# Tuning a minibinder against an Rrf2 family regulator

The target is an Rrf2 family transcriptional regulator from a Bacteroidota bacterium.

Target sequence: MNFSKTTSYALSTLHFLAEHPTARYSAKKLHEKLDIPWPYLRQLLTDLSKQGFINSAQGRHGGFQLCKPADTIKLGEIVDAVEGLGIFDACIMGFRNCPFDHQCAMHETWDESRKRVLNILHKTPLSRLRVKNLPH

Starting binder: GKDMEKELKEIMKNIINAMPPKQRKKIIAFLKKRAKQLGAFQLFEEFSEAINALFSNPEAFEALKNQ

Here is the predicted structure of the unmutated complex.
């Protein structure tokens, strides 16, 4: 199980917009506020728009905003849209050949842990996500 | 909220306790440094990255520690 940087950036972006549900933010403002590298942010905003999490408007009061209330968006929907939930089907390390092949306790612990993490993702709304000290 | 934070901490603890002792010590030190600065889900994301680095390439883990 290994979350991509794209997933982390998606969660940070959507969390920020969820904290300001009536405001719109330009890509430039989001870049400045969230310290997300510009190449990632541009593609990320396009992808999140295509997936139905945000929309954009042009003009003086334009920018990006959540399409729906943060309470209605589960964290698992975001992870699935950005990279898919198949990351939980692999070894805990994300390797095709797990280095713990001979450690029954580690294998059993991972099987239990992935189910618990998936449950958290499916039950936790975006509105309950807490993000401290956003990245530079 | 708090239920997610408690569950993620328990999951991390269980995974850590299943590790070999040398790797366990390194992961605990890594988490202590970051736990005060990050929310529970952010910490879990960095935990996952740290495990991958630690078991794939020790130099990658050392670089990750220093950011």
């Amino acid at each position: 199980m290994n979350f991509s940087k794209t997933t982390s950036y998606a969660l940070s972006t959507l969390h920020f917009l969820a904290e300001h549900p009536t405001a719109r933010y330009s890509a430039k403002k989001l870049h400045e506020k969230l310290d997300i590298p510009w190449p990632y942010l541009r593609q990320l905003l396009t992808d999140l728009s295509k997936q139905g999490f945000i929309n954009s408007a042009q003009g003086r009061h334009g920018g990006f905003q959540l399409c729906k209330p943060a309470d209605t968006i589960k964290l698992g929907e975001i992870v699935d849209a950005v990279e898919g939930l198949g990351i939980f089907d692999a070894c805990i390390m994300g390797f095709r050949n797990c280095p713990f092949d001979h450690q029954c306790a580690m294998h059993e612990t991972w099987d239990e842990s992935r189910k618990r993490v998936l449950n958290i993702l499916h039950k936790t709304p975006l509105s309950r996500l807490r993000v401290k000290n956003l990245p530079h | 909220g708090k239920d997610m934070e408690k569950e993620l901490k328990e999951i991390m603890k269980n995974i850590i306790n299943a590790m070999p002792p040398k790797q366990r010590k390194k992961i605990i030190a890594f988490l202590k440094k970051r736990a005060k600065q990050l929310g529970a889900f952010q910490l879990f994301e960095e935990f996952s990255e740290a495990i991958n680095a630690l078991f794939s390439n020790p130099e990658a883990f050392e670089a990750l520690k220093n950011q």

All structures and binding effects described here are computed, not measured.

## Helix 3 and the loop before it

Mutant 1 is F55E. The binder's F55, on helix 3, rests against the target's M93 and F100. Is F55E predicted to weaken binding?

Result: Yes, severely. The mutant cannot be placed reliably on the target, probably because a charged carboxylate is a poor substitute for a ring among greasy side chains. The starting binder remains the parent sequence, meaning the best design so far.

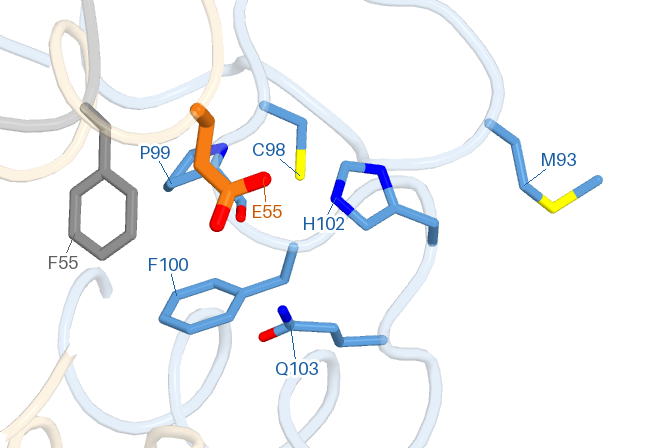
F55E near target M93 and F100, with the old side chain in gray, the new one in orange and target residues in blue. Throughout, dashed lines are the polar contacts of just the one model drawn; only those that persist from model to model count as bonds in the text.

Mutant 2 is L38R+F41M. The binder's loop residue L38 only grazes target K132, while F41 on helix 3 nestles among target F3, L11, L121 and L129. What is the predicted effect on binding?

Result: Decline. The drop is large, no dependable binding mode emerges, and the parent sequence stays. Arginine may be repelled by target K132, or flexible methionine may fit the hydrophobic pocket less well.

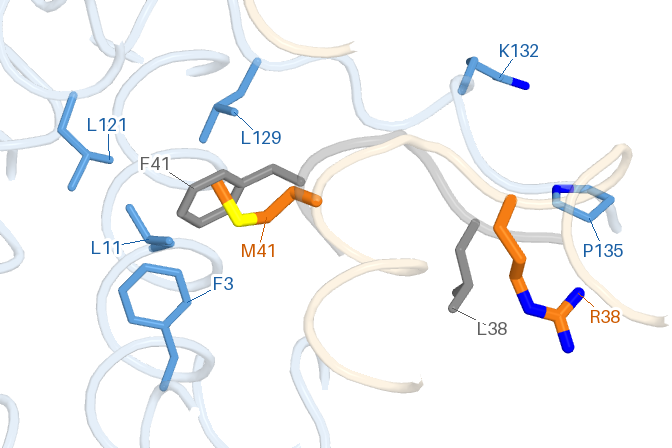
L38R+F41M with target F3, L11, L121, L129 and K132.

Mutant 3, F41Y+E49H, adds a hydroxyl to the ring in that same pocket and replaces the binder's E49, a helix 3 residue that skims target N2. Is the pair harmful or helpful?

Result: Harmful, apparently. Predicted binding is far worse, the complex is uncertain, and both mutations are dropped. Burying a hydroxyl among leucines could be costly, though E49H may share the blame.

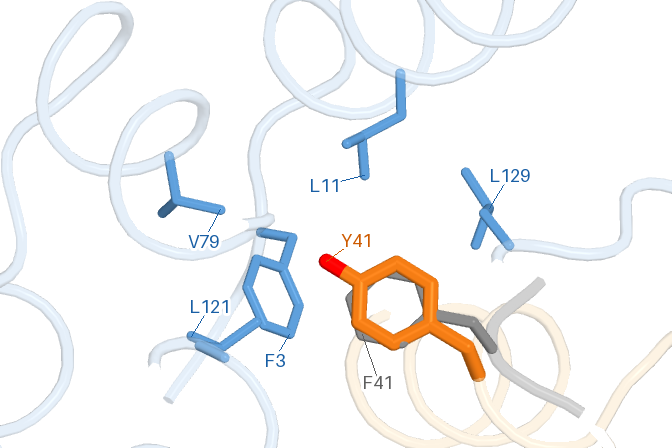
F41Y laid onto the parent's pose, among target F3, L11, L121 and L129.

## Helices 1 and 3 together

Mutant 4 is G1L+M4F+E45K. The binder's terminal G1 brushes target R128, and M4 on helix 1 lies against target I120 and T124. On helix 3, E45 touches target F3 and hydrogen-bonds to target S8. Should this set go into an affinity-maturation round?

Result: No; it is predicted to undermine binding badly. There is no trustworthy structure to show why, but both the added bulk near the binder's N-terminus and the charge reversal at 45 are plausible causes.

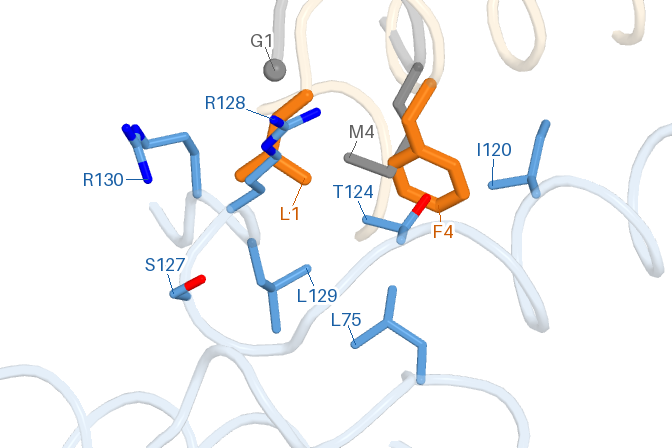
G1L+M4F laid onto the parent's pose, near target I120, T124 and R128.

Mutant 5 is I15L+E45G+I51W. The binder's I15, on helix 1, meets target S113. On helix 3, E45 faces target F3 and S8, and I51 leans on target M93. How does this mutant compare with the parent sequence?

Result: It is predicted to bind far worse, with no settled placement, and is discarded. Glycine may destabilize helix 3, and tryptophan may be too large for the space beside target M93.

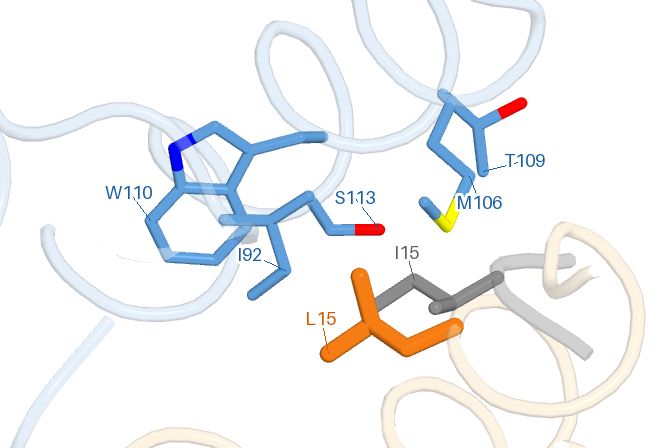
I15L with target T109, W110 and S113.

Mutant 6 is E10R+Q42L+E49A. On binder helix 1, E10 forms a salt bridge with target R116. On helix 3, Q42 touches target V131 and hydrogen-bonds to the backbone of target K132, while E49 lies at the edge of target N2. Do these mutations weaken predicted binding?

Result: Yes, greatly, so the parent sequence stands. The modelled complex is unreliable, but chemistry suggests reasons: E10R puts a positive charge beside target R116, and Q42L removes a side chain capable of hydrogen bonding.

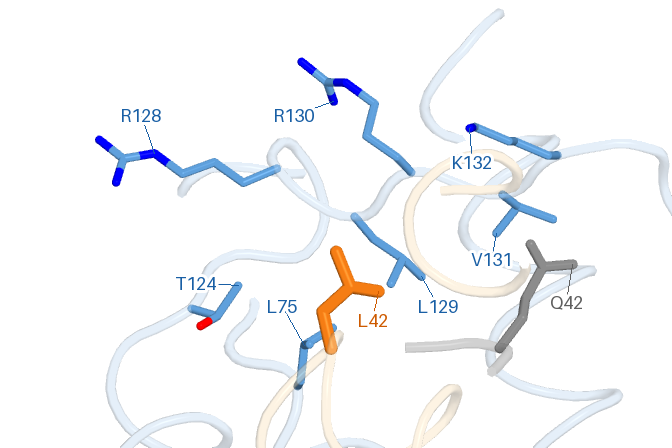
Q42L laid onto the parent's pose, near target R130, V131 and K132.

Mutant 7, E5D, shortens an acidic side chain on binder helix 1 that only just reaches target R130. What verdict describes the predicted change in binding?

Result: Improvement. D5 forms a salt bridge with target R130, perhaps because the shorter side chain holds its charge in a better position. E5D enters the parent sequence.

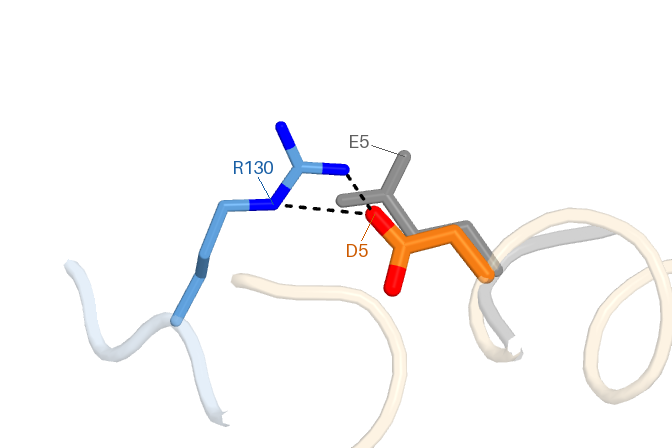
E5D beside target R130.

Mutant 8 is N14D+E45F. The binder's N14, on helix 1, has only faint contact with target T109 and R116, while E45 touches target F3 and hydrogen-bonds to target S8. Does this pair help or harm?

Result: It helps, according to the prediction, and both mutations are kept. D14 takes over the salt bridge to target R116 from binder E10, and F45 settles against target F3, T7, S8 and L11. This partly nonpolar patch plausibly prefers a hydrophobic residue, which would fit the poor showing of the mutants containing E45K and E45G, though N14D could also account for the gain.

Elsewhere, binder S48 gains a hydrogen bond to the backbone of target M1, and binder F61 reaches target F95 and P99. Binder N52 loses its bond to target M93.

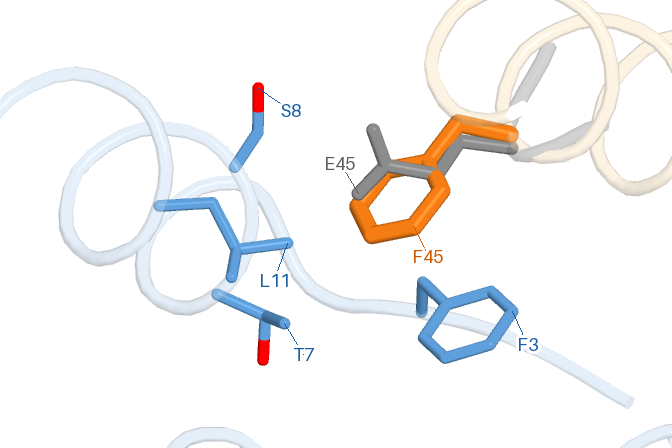
E45F with target F3, T7, S8 and L11.

## Helix 4 and the ends of the target chain

Mutant 9 is E7D+S48F+L64F. On binder helix 1, E7 pairs with target R116 and touches target I120. S48 on helix 3 bonds to the backbone of target M1. L64 on helix 4 sits among target M93, F100 and M106, with a backbone hydrogen bond to target A105. Do these mutations belong in affinity maturation?

Result: No; computed binding suffers heavily. D7 scarcely reaches its former partners, F48 lies against target I92 and W110, and F64 leaves its hydrophobic patch and merely grazes target S4. Such scattered changes suggest that the binder has shifted, possibly to accommodate the larger rings.

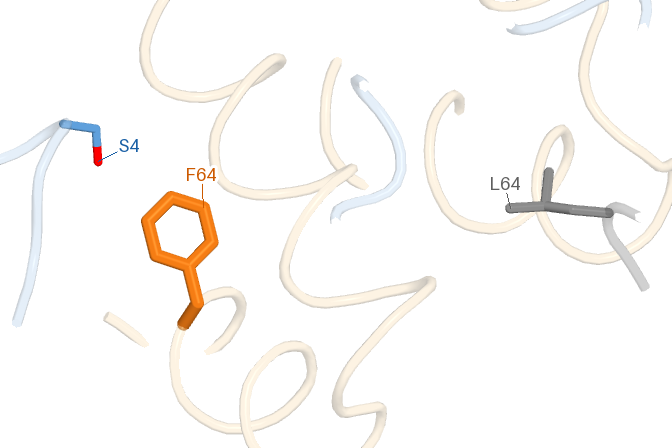
L64F near target S4, with the parent binder laid onto the new pose.

Mutant 10 is Q42H+A53E+S56K, all on binder helix 3. Q42 contacts V131 and the K132 backbone in the target's tail, whereas A53 and S56 have no consistent partner on the target at this stage. How does binding compare with that of the parent sequence?

Result: It is predicted to be better, and all three mutations carry forward. H42 lies along target N133, L134 and P135 and hydrogen-bonds to the tail's backbone. Binder G39 and A40 also bond to the tail, while D5 trades target R130 for N133. The gain may come from this rearrangement, or E53 and K56 may stabilize their helix by pairing with each other.

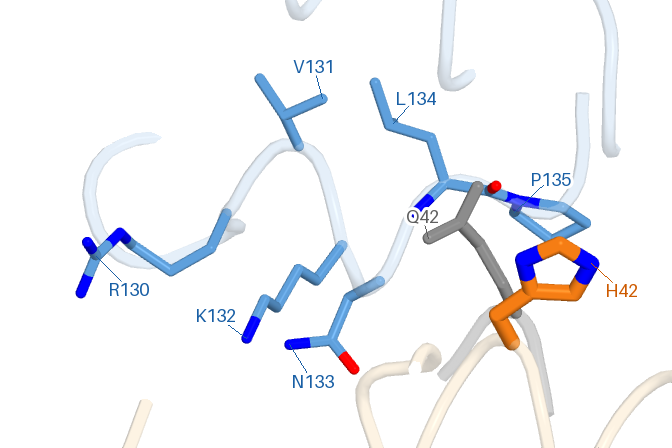
Q42H with the target's tail from R130 to P135.

Mutant 11 is F41L+E49N+F61L. The binder's F41 now touches target L11, L121 and N133, and E49 still skims target N2. F61 on helix 4 covers target M93, F95, P99 and F100. Is this combination expected to weaken binding?

Result: No, it strengthens predicted binding and becomes the parent sequence. L41 fits among target L11, L121 and L129. N49 rests against target N2 and hydrogen-bonds to the backbone of target F3, and L61 retains target F95 and F100.

Several bonds to the tail disappear, and binder H42 now faces target S8, L11 and S12. Compact, branched leucine may suit the pocket better than phenylalanine, methionine or tyrosine, but position 41 never changes alone.

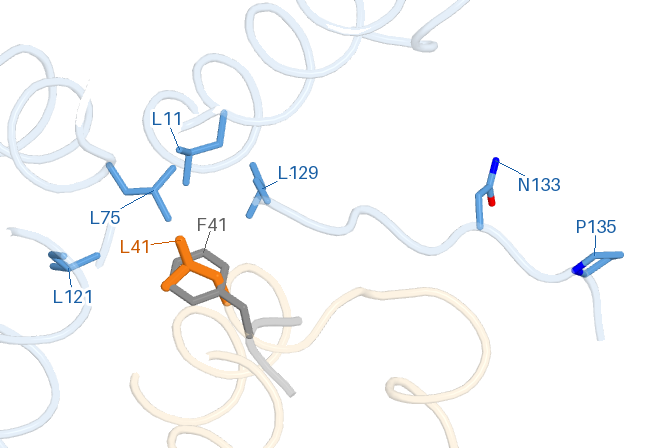
F41L among target L11, L75, L121 and L129.

## Along helix 1

Mutant 12 is I15Y+M19N+S48I. The binder's I15 lies against target W110 and S113, and M19, in the loop after helix 1, touches target M106. Binder S48 bonds to the backbone of target M1 and contacts target F3. Is the set harmful or helpful?

Result: Very harmful, in the prediction. No credible complex forms, and the set is dropped. Tyrosine may crowd its site, asparagine gives up a greasy surface, and isoleucine lacks serine's hydroxyl; any of these could matter.

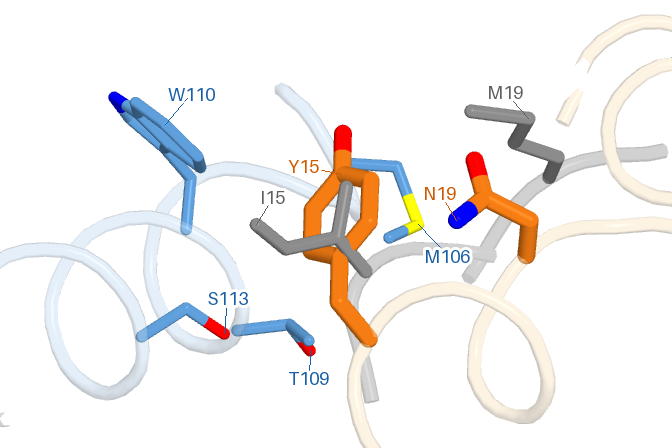
I15Y+M19N with target M106, T109, W110 and S113.

Mutant 13 is M4Y+L8M+L61M. On binder helix 1, M4 touches target L75, I120 and T124, and L8 also meets target I120. On helix 4, L61 contacts target F95 and F100. What verdict fits the expected change in binding?

Result: None, so the parent sequence stays. Y4 exchanges target L75 for L129 and bonds to the backbone of target R130, while binder G1 loses a backbone bond to target R128. M8 keeps target I120, and M61 adds target P99. These sites seem to tolerate other largely nonpolar residues, although gains and losses could be cancelling.

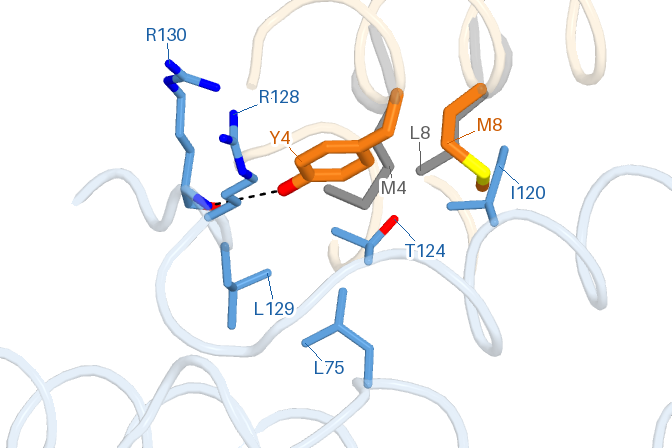
M4Y+L8M with target L75, I120, T124, L129 and R130.

## Helix 2 and the neighboring helices

Mutant 14, K36G, removes a side chain on binder helix 2 that only brushes target K132. Should it go into affinity maturation?

Result: Optional; predicted binding seems unaffected, and it is not kept. G36 grazes target N133. Binder A35 loses its backbone bond to target K132, while D5 regains target R130. The lysine probably contributes little to the interface.

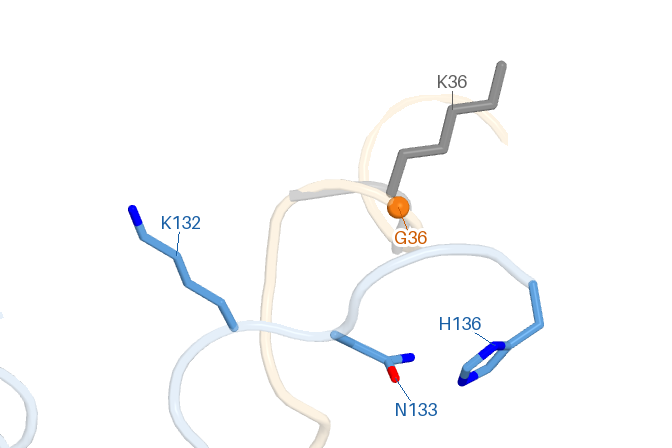
K36G near target K132, N133 and H136.

Mutant 15, D14F, replaces the helix 1 aspartate that forms a salt bridge with target R116. How does it measure up to the parent sequence?

Result: It is predicted to bind comparably, and D14 stays. F14 lies against target T109 and E112, binder I15 reaches target T109, and D5 again pairs with target R130. These contacts may offset the lost salt bridge, particularly as binder E7 still engages target R116.

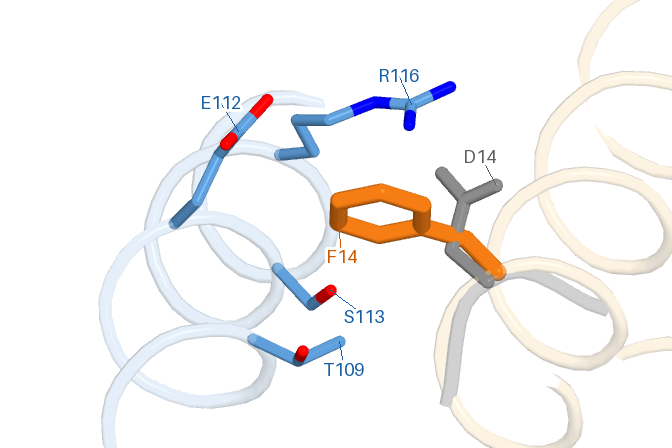
D14F with target T109, E112, S113 and R116.

Mutant 16 is A35S+Q37E+F45I. On binder helix 2, the A35 backbone bonds to target K132, and Q37 lightly touches target K132 and N133. On helix 3, F45 covers target F3, T7 and L11. Do these mutations weaken binding?

Result: No, modelled binding looks about the same, and the parent sequence is retained. S35 keeps the backbone bond, E37 stays peripheral, and I45 contacts only target F3. A smaller hydrophobic residue may be enough at this site.

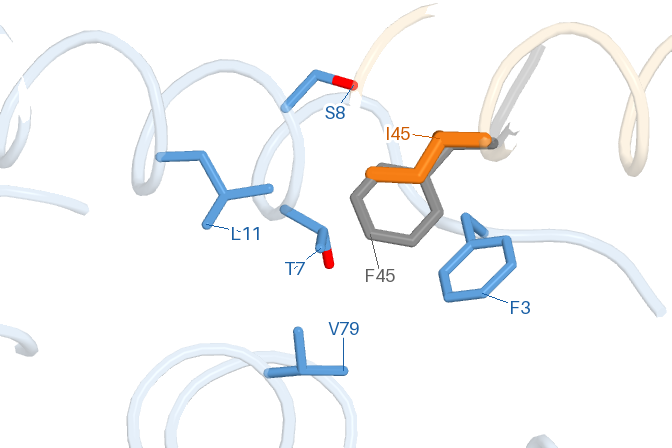
F45I with target F3, T7, S8 and L11.

## The whole interface

The best design is mutant 11, which carries E5D+N14D+F41L+Q42H+E45F+E49N+A53E+S56K+F61L relative to the start. It is predicted to bind far better than the starting binder, and its interface is modelled with confidence.

Final binder: GKDMDKELKEIMKDIINAMPPKQRKKIIAFLKKRAKQLGALHLFFEFSNAINELFKNPEALEALKNQ

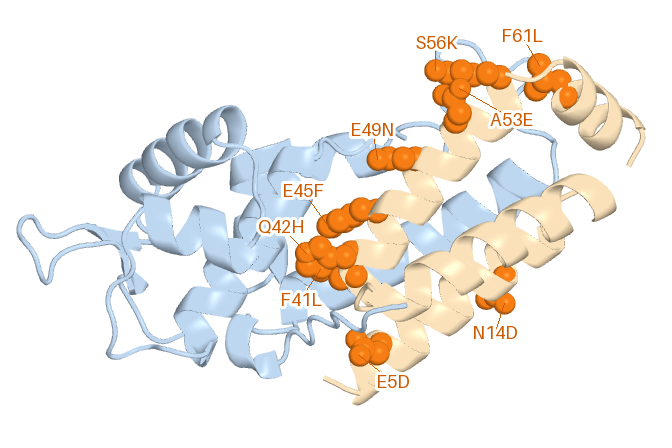
The final complex, with the target in pale blue, the binder in pale orange and the mutated side chains as orange spheres.

The predictions favor a broad hydrophobic face. On binder helix 3, that means leucine at 41 for target L11, L121 and L129, phenylalanine or isoleucine at 45 for target F3, and F44 for target M1, W110 and V117. Binder I51, F55, L61 and L64 cover the patch around target M93, F95 and F100. Along helix 1 and the loop after it, nonpolar residues at 4, 8, 11, 15, 18 and 19 follow the target from T124 back to A105.

Around this face, the favored design places polar partners: E7 and D14 for target R116, H42 for target S8 and S12, and S48 and N49 for the target's N-terminal backbone. Position 14 also accepts phenylalanine. Aspartate at 5 improves predicted binding when introduced alone, though its salt bridge is absent from the final model.

The clearest thing to avoid is an acidic residue in place of binder F55. Less certainly, since the mutations come in groups, the predictions disfavor positive charge at binder positions 10, 38 and 45, glycine at 45, tyrosine or methionine at 41, and added bulk at 15, 48, 51 and 64.